# Designing a minibinder against ribosomal protein bS20

Target, the bacterial small ribosomal subunit protein bS20: MANTKTAKKQILVSRRNQERNVHFKTMLKTSIKKARTAMAGEDKEAAKAALDAAVKRIYKSATKRLIKKQNASRKVSRLMLAFNRQFGEKAEA

Starting design, a 91-residue minibinder: SLEELLREYLVRSALYDIEDQADDLAEHADDILIANKRNAAVRRLAARAKAQFDEVMVVIKSGDSFSDVRRARVLLRDLRATVRETERRAQ

Here is the predicted structure of the unmutated complex.
Amino acid sequence: MANTKTAKKQILVSRRNQERNVHFKTMLKTSIKKARTAMAGEDKEAAKAALDAAVKRIYKSATKRLIKKQNASRKVSRLMLAFNRQFGEKAEA
Amino acid sequence: SLEELLREYLVRSALYDIEDQADDLAEHADDILIANKRNAAVRRLAARAKAQFDEVMVVIKSGDSFSDVRRARVLLRDLRATVRETERRAQ
Repeated sequence: MANTKTAKKQILVSRRNQERNVHFKTMLKTSIKKARTAMAGEDKEAAKAALDAAVKRIYKSATKRLIKKQNASRKVSRLMLAFNRQFGEKAEA
Repeated sequence: SLEELLREYLVRSALYDIEDQADDLAEHADDILIANKRNAAVRRLAARAKAQFDEVMVVIKSGDSFSDVRRARVLLRDLRATVRETERRAQ
């Protein structure tokens, strides 16, 4: 390595960024889990609110480049399908 | 030391990547389970996937070596296989 001081600084910056990203990923995971848990219940309004919050966080995570745009679209699609399976046919009654 | 800092960063980076993949697999298994609650084989396989996911997370939480990375990759491979089997039994 030609410049140990610069390399060390780069690693420390990368580690700080990694730690920040882990924090946001944890918030994302929590939001998705909350939505899936609500969808397993019977309260459609609570499930819709949790779904909307999760969708918003998924797209925000893609904007922050925590996840790829294609992965964000897949996660949203899966959540929408899960919601419709639980409530779409029943709620129509 | 620089070498120690780099090793620690690379180990954690690899473990976080494995965690991301494990999270996606666990979400997928849960989606299959929710859509197939009456299928006993799917229920059993999804429960196994959850147990395997928990094993991966134990290694992720405490891992600090490339040996831990290799162990987590083996557990991830097993989790992925279980989720694929869950998919097959669901349809």

The site runs along the target's helices and is rich in lysine and arginine. The binder meets it mainly through its first helix. At one end, binder L2, L5, L6 and Y9 lie against the target between T4 and Q18. Further along, acidic binder residues pair with target K25, K29, R36, R74, K75 and R78, and the following loop reaches target R85.

All structures and binding effects here come from computer prediction, not from experiment. Each candidate is made from, and compared with, the best design so far, called the working design.

## 1. R12->I

R12->I gives a much poorer predicted binder. Binder R12 only grazes target Q18, yet with isoleucine there the complex has no reliable predicted arrangement. So faint a contact does not explain the loss, and R12 stays.

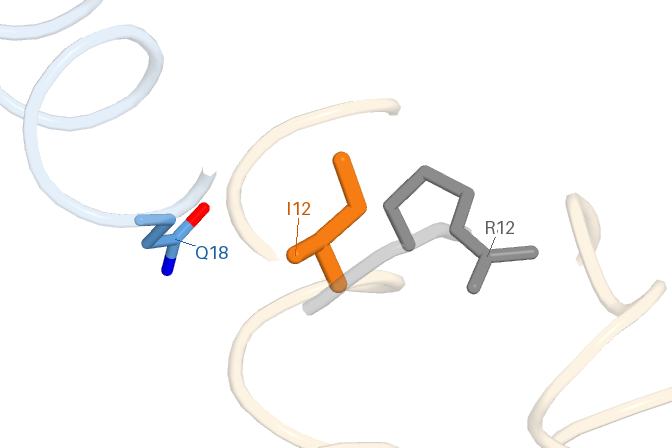
Binder R12->I near target Q18, with the old side chain gray, the new one orange and the target blue. The close-ups each come from a single predicted structure, whose polar contacts are dashed; the text goes by what most predictions agree on, which may be fewer bonds.

## 2. L2->V + L5->I + D24->I

This candidate is also a much poorer predicted binder. In the working design, L2 rests on target T4, A7 and K8, L5 on K8 and L12, and D24 forms salt bridges with R74 and R78. The candidate cannot be placed with confidence. Beta-branched residues suit helices less well than leucine, and isoleucine cannot pair with arginine, so any of the edits could contribute.

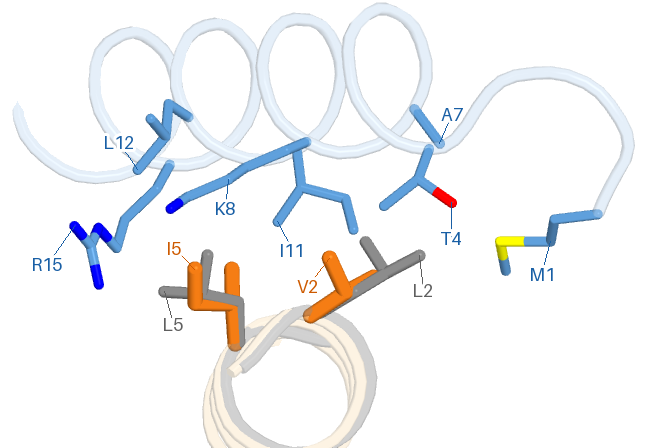
Binder L2->V and L5->I laid onto the earlier pose, near target T4, A7, K8, I11 and L12.

## 3. S13->N

With S13->N, the design is a poorer predicted binder. Serine and asparagine both just brush target Q18, so the contacts leave the decline unexplained. Serine is retained.

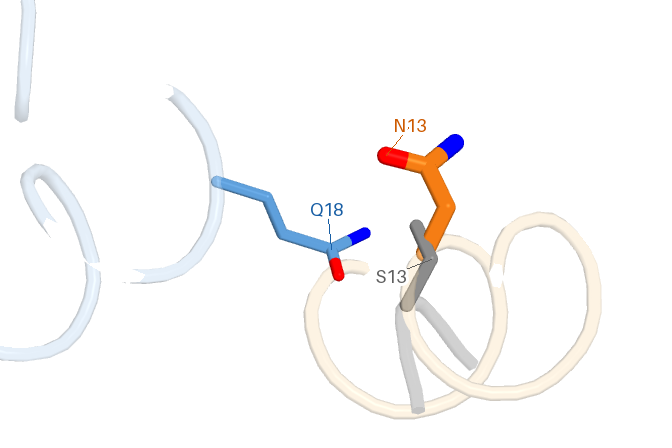
Binder S13->N beside target Q18.

## 4. I18->V + A35->G + N36->R

These edits make a much better predicted binder, which becomes the working design. Binder position 18 has no steady target contact either way. In the loop, A35 lay against target R85, whereas G35 makes a backbone hydrogen bond to Q86. Binder N36 had no lasting contact, and the new arginine lies against target R85 despite their like charges.

Binder D31 also gains a backbone hydrogen bond to R85, E27 meets target R36, and Y9 trades target Q18 for I11. Glycine's flexibility may help the loop settle, but no edit can be credited separately.

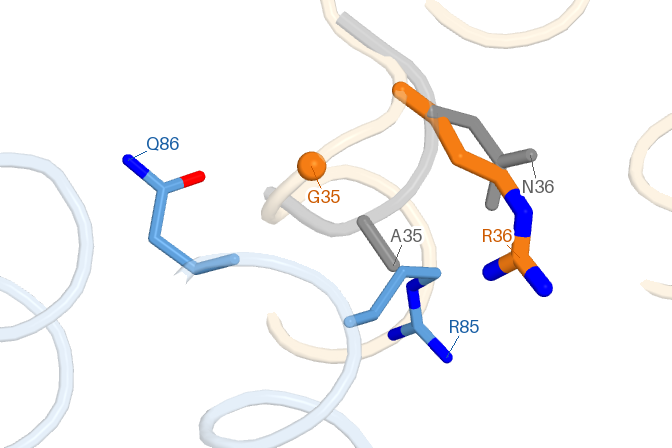
Binder A35->G and N36->R near target R85 and Q86, with the old binder laid onto the new pose.

## 5. D31->L

D31->L yields a better predicted binder and is carried forward. The aspartate formed a salt bridge with target R36 and leaned on R78. Leucine gives up that bridge but nestles against target R36, R78, L79 and A82, keeping the backbone hydrogen bond to R85. Binder I34 gains target A40 and Y9 regains Q18, while E27 leaves target R36.

Arginine has a hydrocarbon stem beneath its charged tip. Together with L79 and A82, those stems probably form a patch that favors a nonpolar partner.

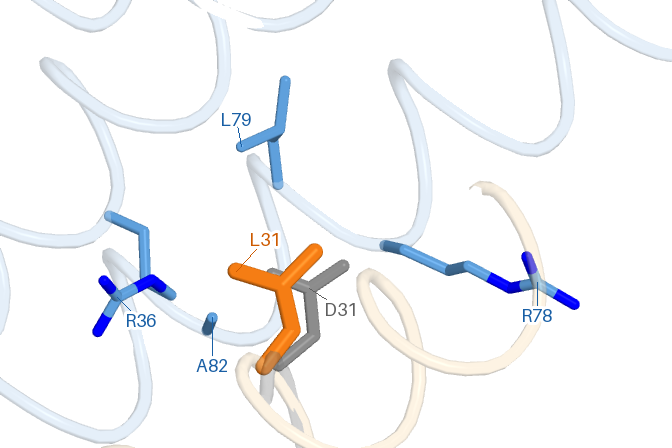
Binder D31->L among target R36, R78, L79 and A82.

## 6. Y16->L

Y16->L leaves predicted binding about the same. Leucine covers target Q18 and V22 as tyrosine does, suggesting that the aromatic ring is dispensable. A salt bridge appears between binder R12 and target E19 without a net benefit, and the working design keeps Y16.

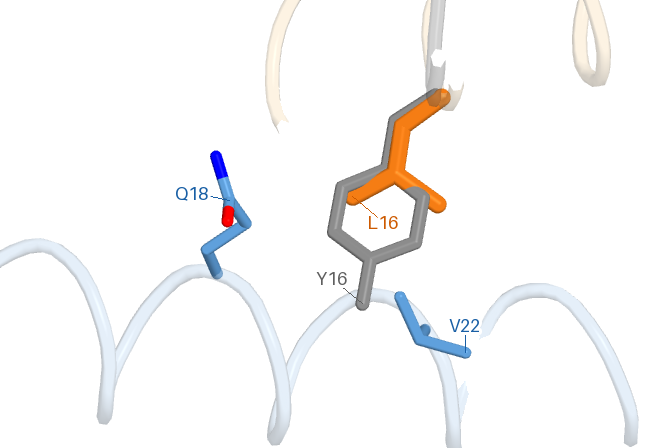
Binder Y16->L against target Q18 and V22.

## 7. E27->Q

The E27->Q candidate is a much poorer predicted binder. Both side chains lie against target I32, but the salt bridge to K75 becomes a hydrogen bond. Binder E19 also loses its bridge to target K29. Glutamine nearly matches glutamate in shape, so this single edit points to the negative charge as what matters. E27 stays.

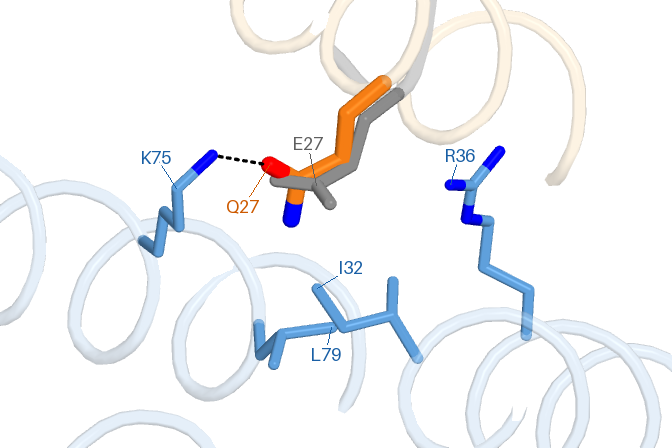
Binder E27->Q near target I32, R36, K75 and L79.

## 8. D24->Y + I32->D + R36->Q

Together these produce a much poorer predicted binder. Binder D24 pairs with target R74, K75 and R78, whereas tyrosine merely rests on R74. Binder I32 grazes target R85 and binder R36 lies against it, but neither replacement holds a steady contact. Packing also loosens at binder D20, E27 and H28, although E27 now lies on target K75 and H28 gains a backbone hydrogen bond to R78.

Removing an acid from a basic cluster is a plausible cause, though the other edits may share the blame.

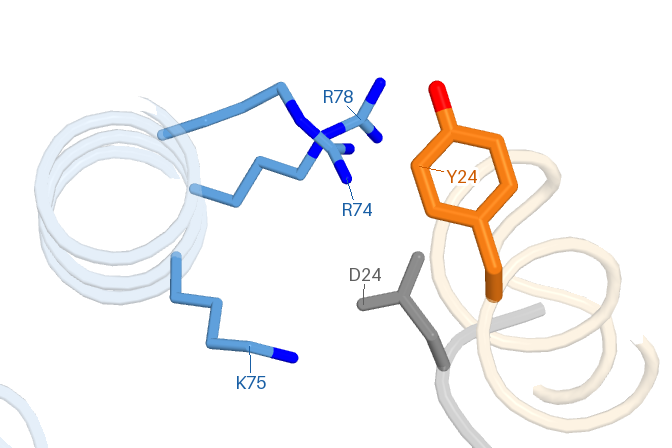
Binder D24->Y facing target R74, K75 and R78.

## 9. L2->M + Y9->R + D24->S

The result is a much poorer predicted binder. Of the leucine's partners, target T4, A7 and K8, methionine keeps only A7. Y9 spreads across target I11, S14, R15 and Q18, while arginine only skims Q10 and S14. Serine loses the salt bridges of D24 and hardly reaches K75.

Binder L5, L6 and S13 lose contacts too. Both the nonpolar packing and the charge pairing suffer, so the cause cannot be narrowed to one edit.

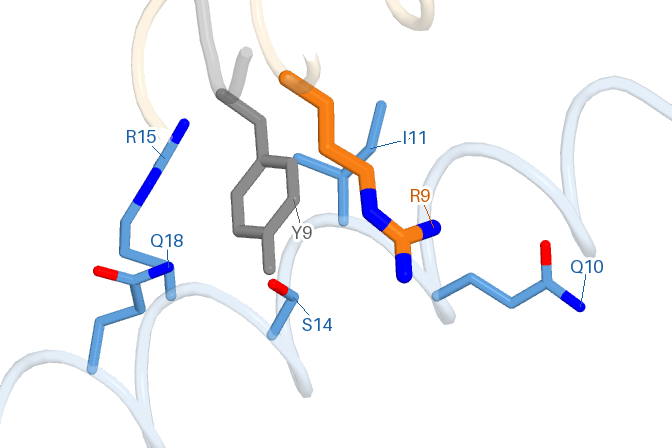
Binder Y9->R near target Q10, I11, S14, R15 and Q18.

## 10. S13->T

S13->T is neither a better nor a poorer predicted binder. In the current working design, S13 forms a hydrogen bond to target Q18, and threonine preserves it. Given the earlier asparagine result, a short hydroxyl side chain may suit this spot. Serine remains.

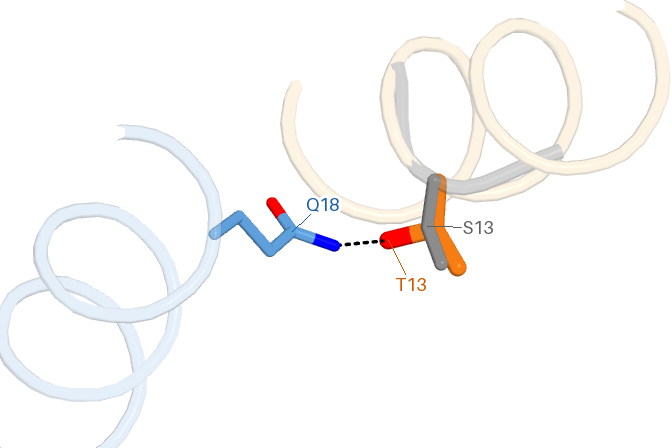
Binder S13->T beside target Q18.

## 11. V11->I

Predicted binding is essentially unchanged by V11->I. Neither residue steadily touches the target, so the added carbon has no evident role at the interface. The edit is not kept.

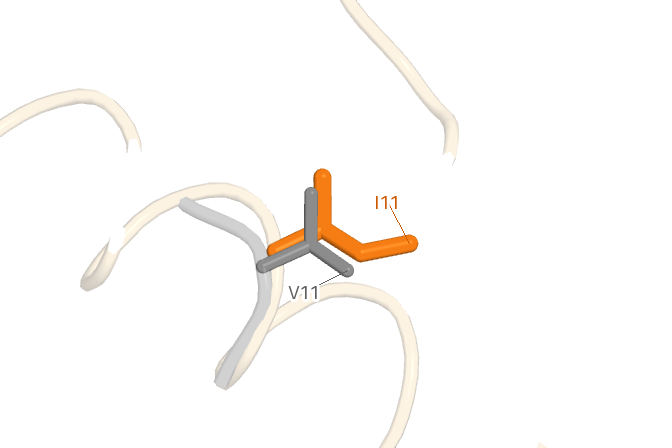
Binder V11->I, with no target residue close enough to draw.

## 12. F53->Y

F53->Y gives a comparable predicted binder. This position, in the binder's second helix, makes no lasting target contact with or without the hydroxyl. F53 stays.

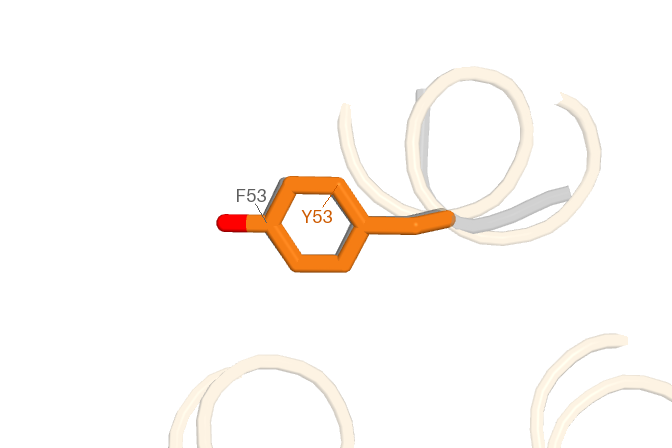
Binder F53->Y, with no target residue near enough to show.

## 13. L2->T + L5->E + G35->D

This combination is a much poorer predicted binder. T2 retains only target K8, losing T4 and A7. E5 retains only I11, losing K8 and L12. D35 lies against target R85 and forms a salt bridge with it, but the glycine's backbone hydrogen bond to Q86 is gone. So are the hydrogen bonds from binder S13 and L31, and the contact of Y9 with I11.

Polar residues probably cover the target's nonpolar surface badly, and the loop may prefer glycine. The new salt bridge does not make up for the losses.

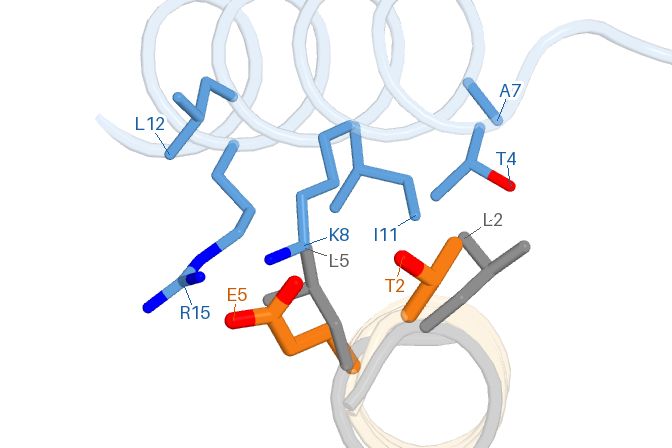
Binder L2->T and L5->E near target T4, A7, K8, I11 and L12.

## 14. R48->E

R48->E makes an equivalent predicted binder. Neither side chain on the binder's second helix has a steady target partner. Extra negative charge away from the interface seems to offer little, even against this basic target, and R48 is retained.

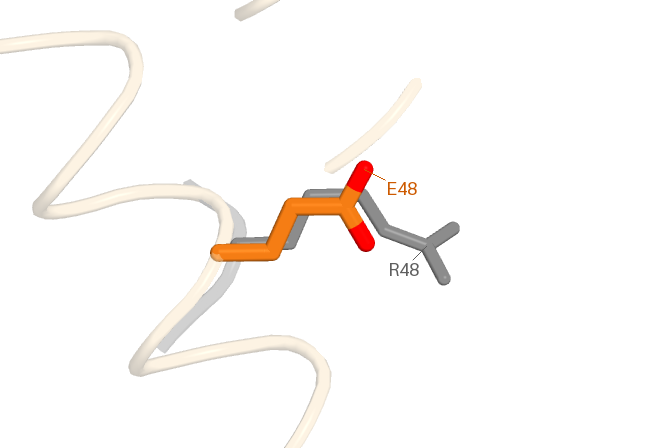
Binder R48->E, with no target residue within drawing range.

## 15. Y9->R + H28->N + L31->F

These edits give a much poorer predicted binder. They replace Y9 on the target's I11 to Q18 stretch, H28 with its packing and hydrogen bond to R78, and L31 on the patch around L79 and A82. No dependable pose emerges. Arginine may be repelled by target R15, asparagine offers less surface, and phenylalanine may be too bulky, but these possibilities cannot be separated.

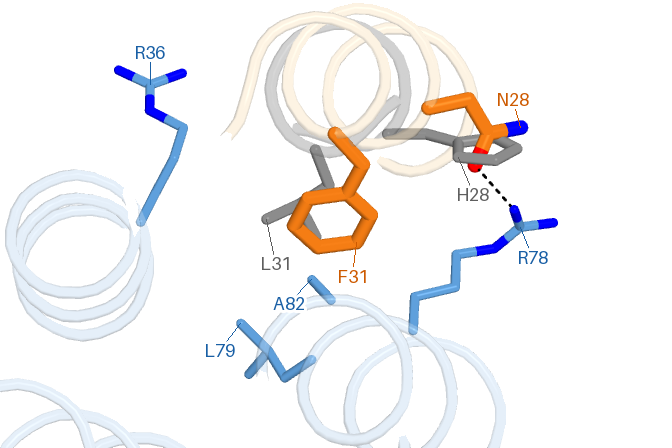
Binder H28->N and L31->F near target R36, R78, L79 and A82.

## 16. E3->A + I32->L + K50->A

The candidate is about level with the working design as a predicted binder. Binder positions 3 and 50 have no steady target contact before or after, and L32 skims target R85 as isoleucine does. Binder I34 picks up target M39 with no clear benefit, and the edits are not adopted.

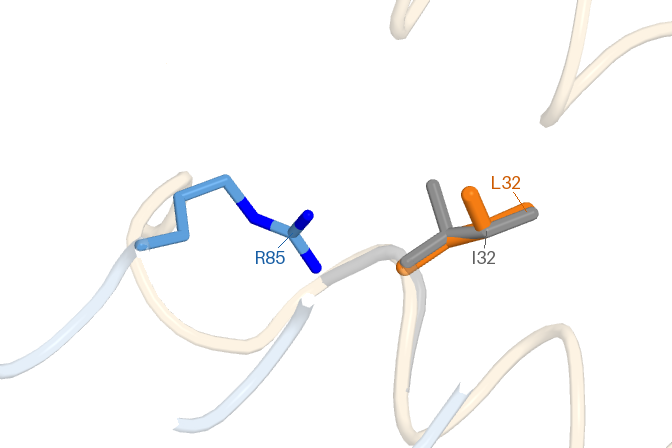
Binder I32->L near target R85.

## 17. L5->Y + D23->Y + I32->Y

This set makes a much poorer predicted binder. Y5 keeps the leucine's contacts with target K8, I11 and L12, and Y32 still only grazes R85. Y23 lies on target K29 but cannot form the aspartate's salt bridge. Binder S13 loses its hydrogen bond to Q18, while E8 gains a bridge to target R15 and I34 reaches M39. The lost charge at position 23 is a reasonable suspect, though it is not tested alone.

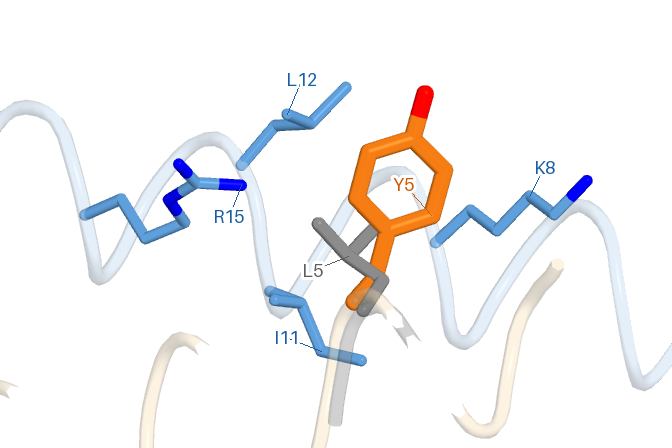
Binder L5->Y against target K8, I11, L12 and R15.

## The best design

The best design is candidate 5, carrying I18->V + D31->L + A35->G + N36->R. It is a much better predicted binder than the start, with a confidently modelled interface.

Its sequence: SLEELLREYLVRSALYDVEDQADDLAEHADLILIGRKRNAAVRRLAARAKAQFDEVMVVIKSGDSFSDVRRARVLLRDLRATVRETERRAQ

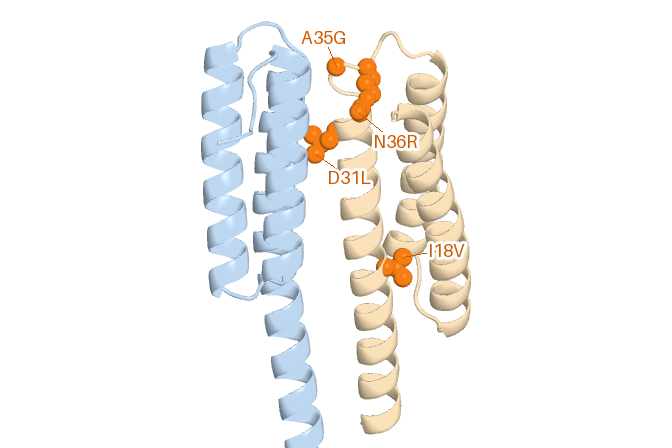
The final complex, with the target pale blue, the binder pale orange and side chains that differ from the start as orange spheres.

## What this target wants

The predictions favor a long helix with nonpolar contacts at both ends and acids between. At the near end, binder L2, L5, L6 and Y9 cover the surface around target A7, I11 and L12. Position 13 suits serine or threonine, and position 16 accepts tyrosine or leucine.

In the middle, binder E19, D20 and D23 pair with target K25 and K29, D24 with R74, K75 and R78, and E27 with K75. The evidence for needing charge is clearest at E27, since the edits at 23 and 24 come only in combinations.

At the far end, binder H28 meets target R78 and D30 pairs with target R36. Leucine is favored over aspartate at position 31, beside target L79 and A82. The loop with binder I34, G35 and R36 holds target R85 and Q86, largely through backbone hydrogen bonds.

The predictions argue against neutralizing the central acids, putting isoleucine at 12 or asparagine at 13, and combinations that make positions 2, 5 or 9 polar or charged. The substitutions tried at binder positions 3, 11, 48, 50 and 53, off the interface, bring no predicted gain.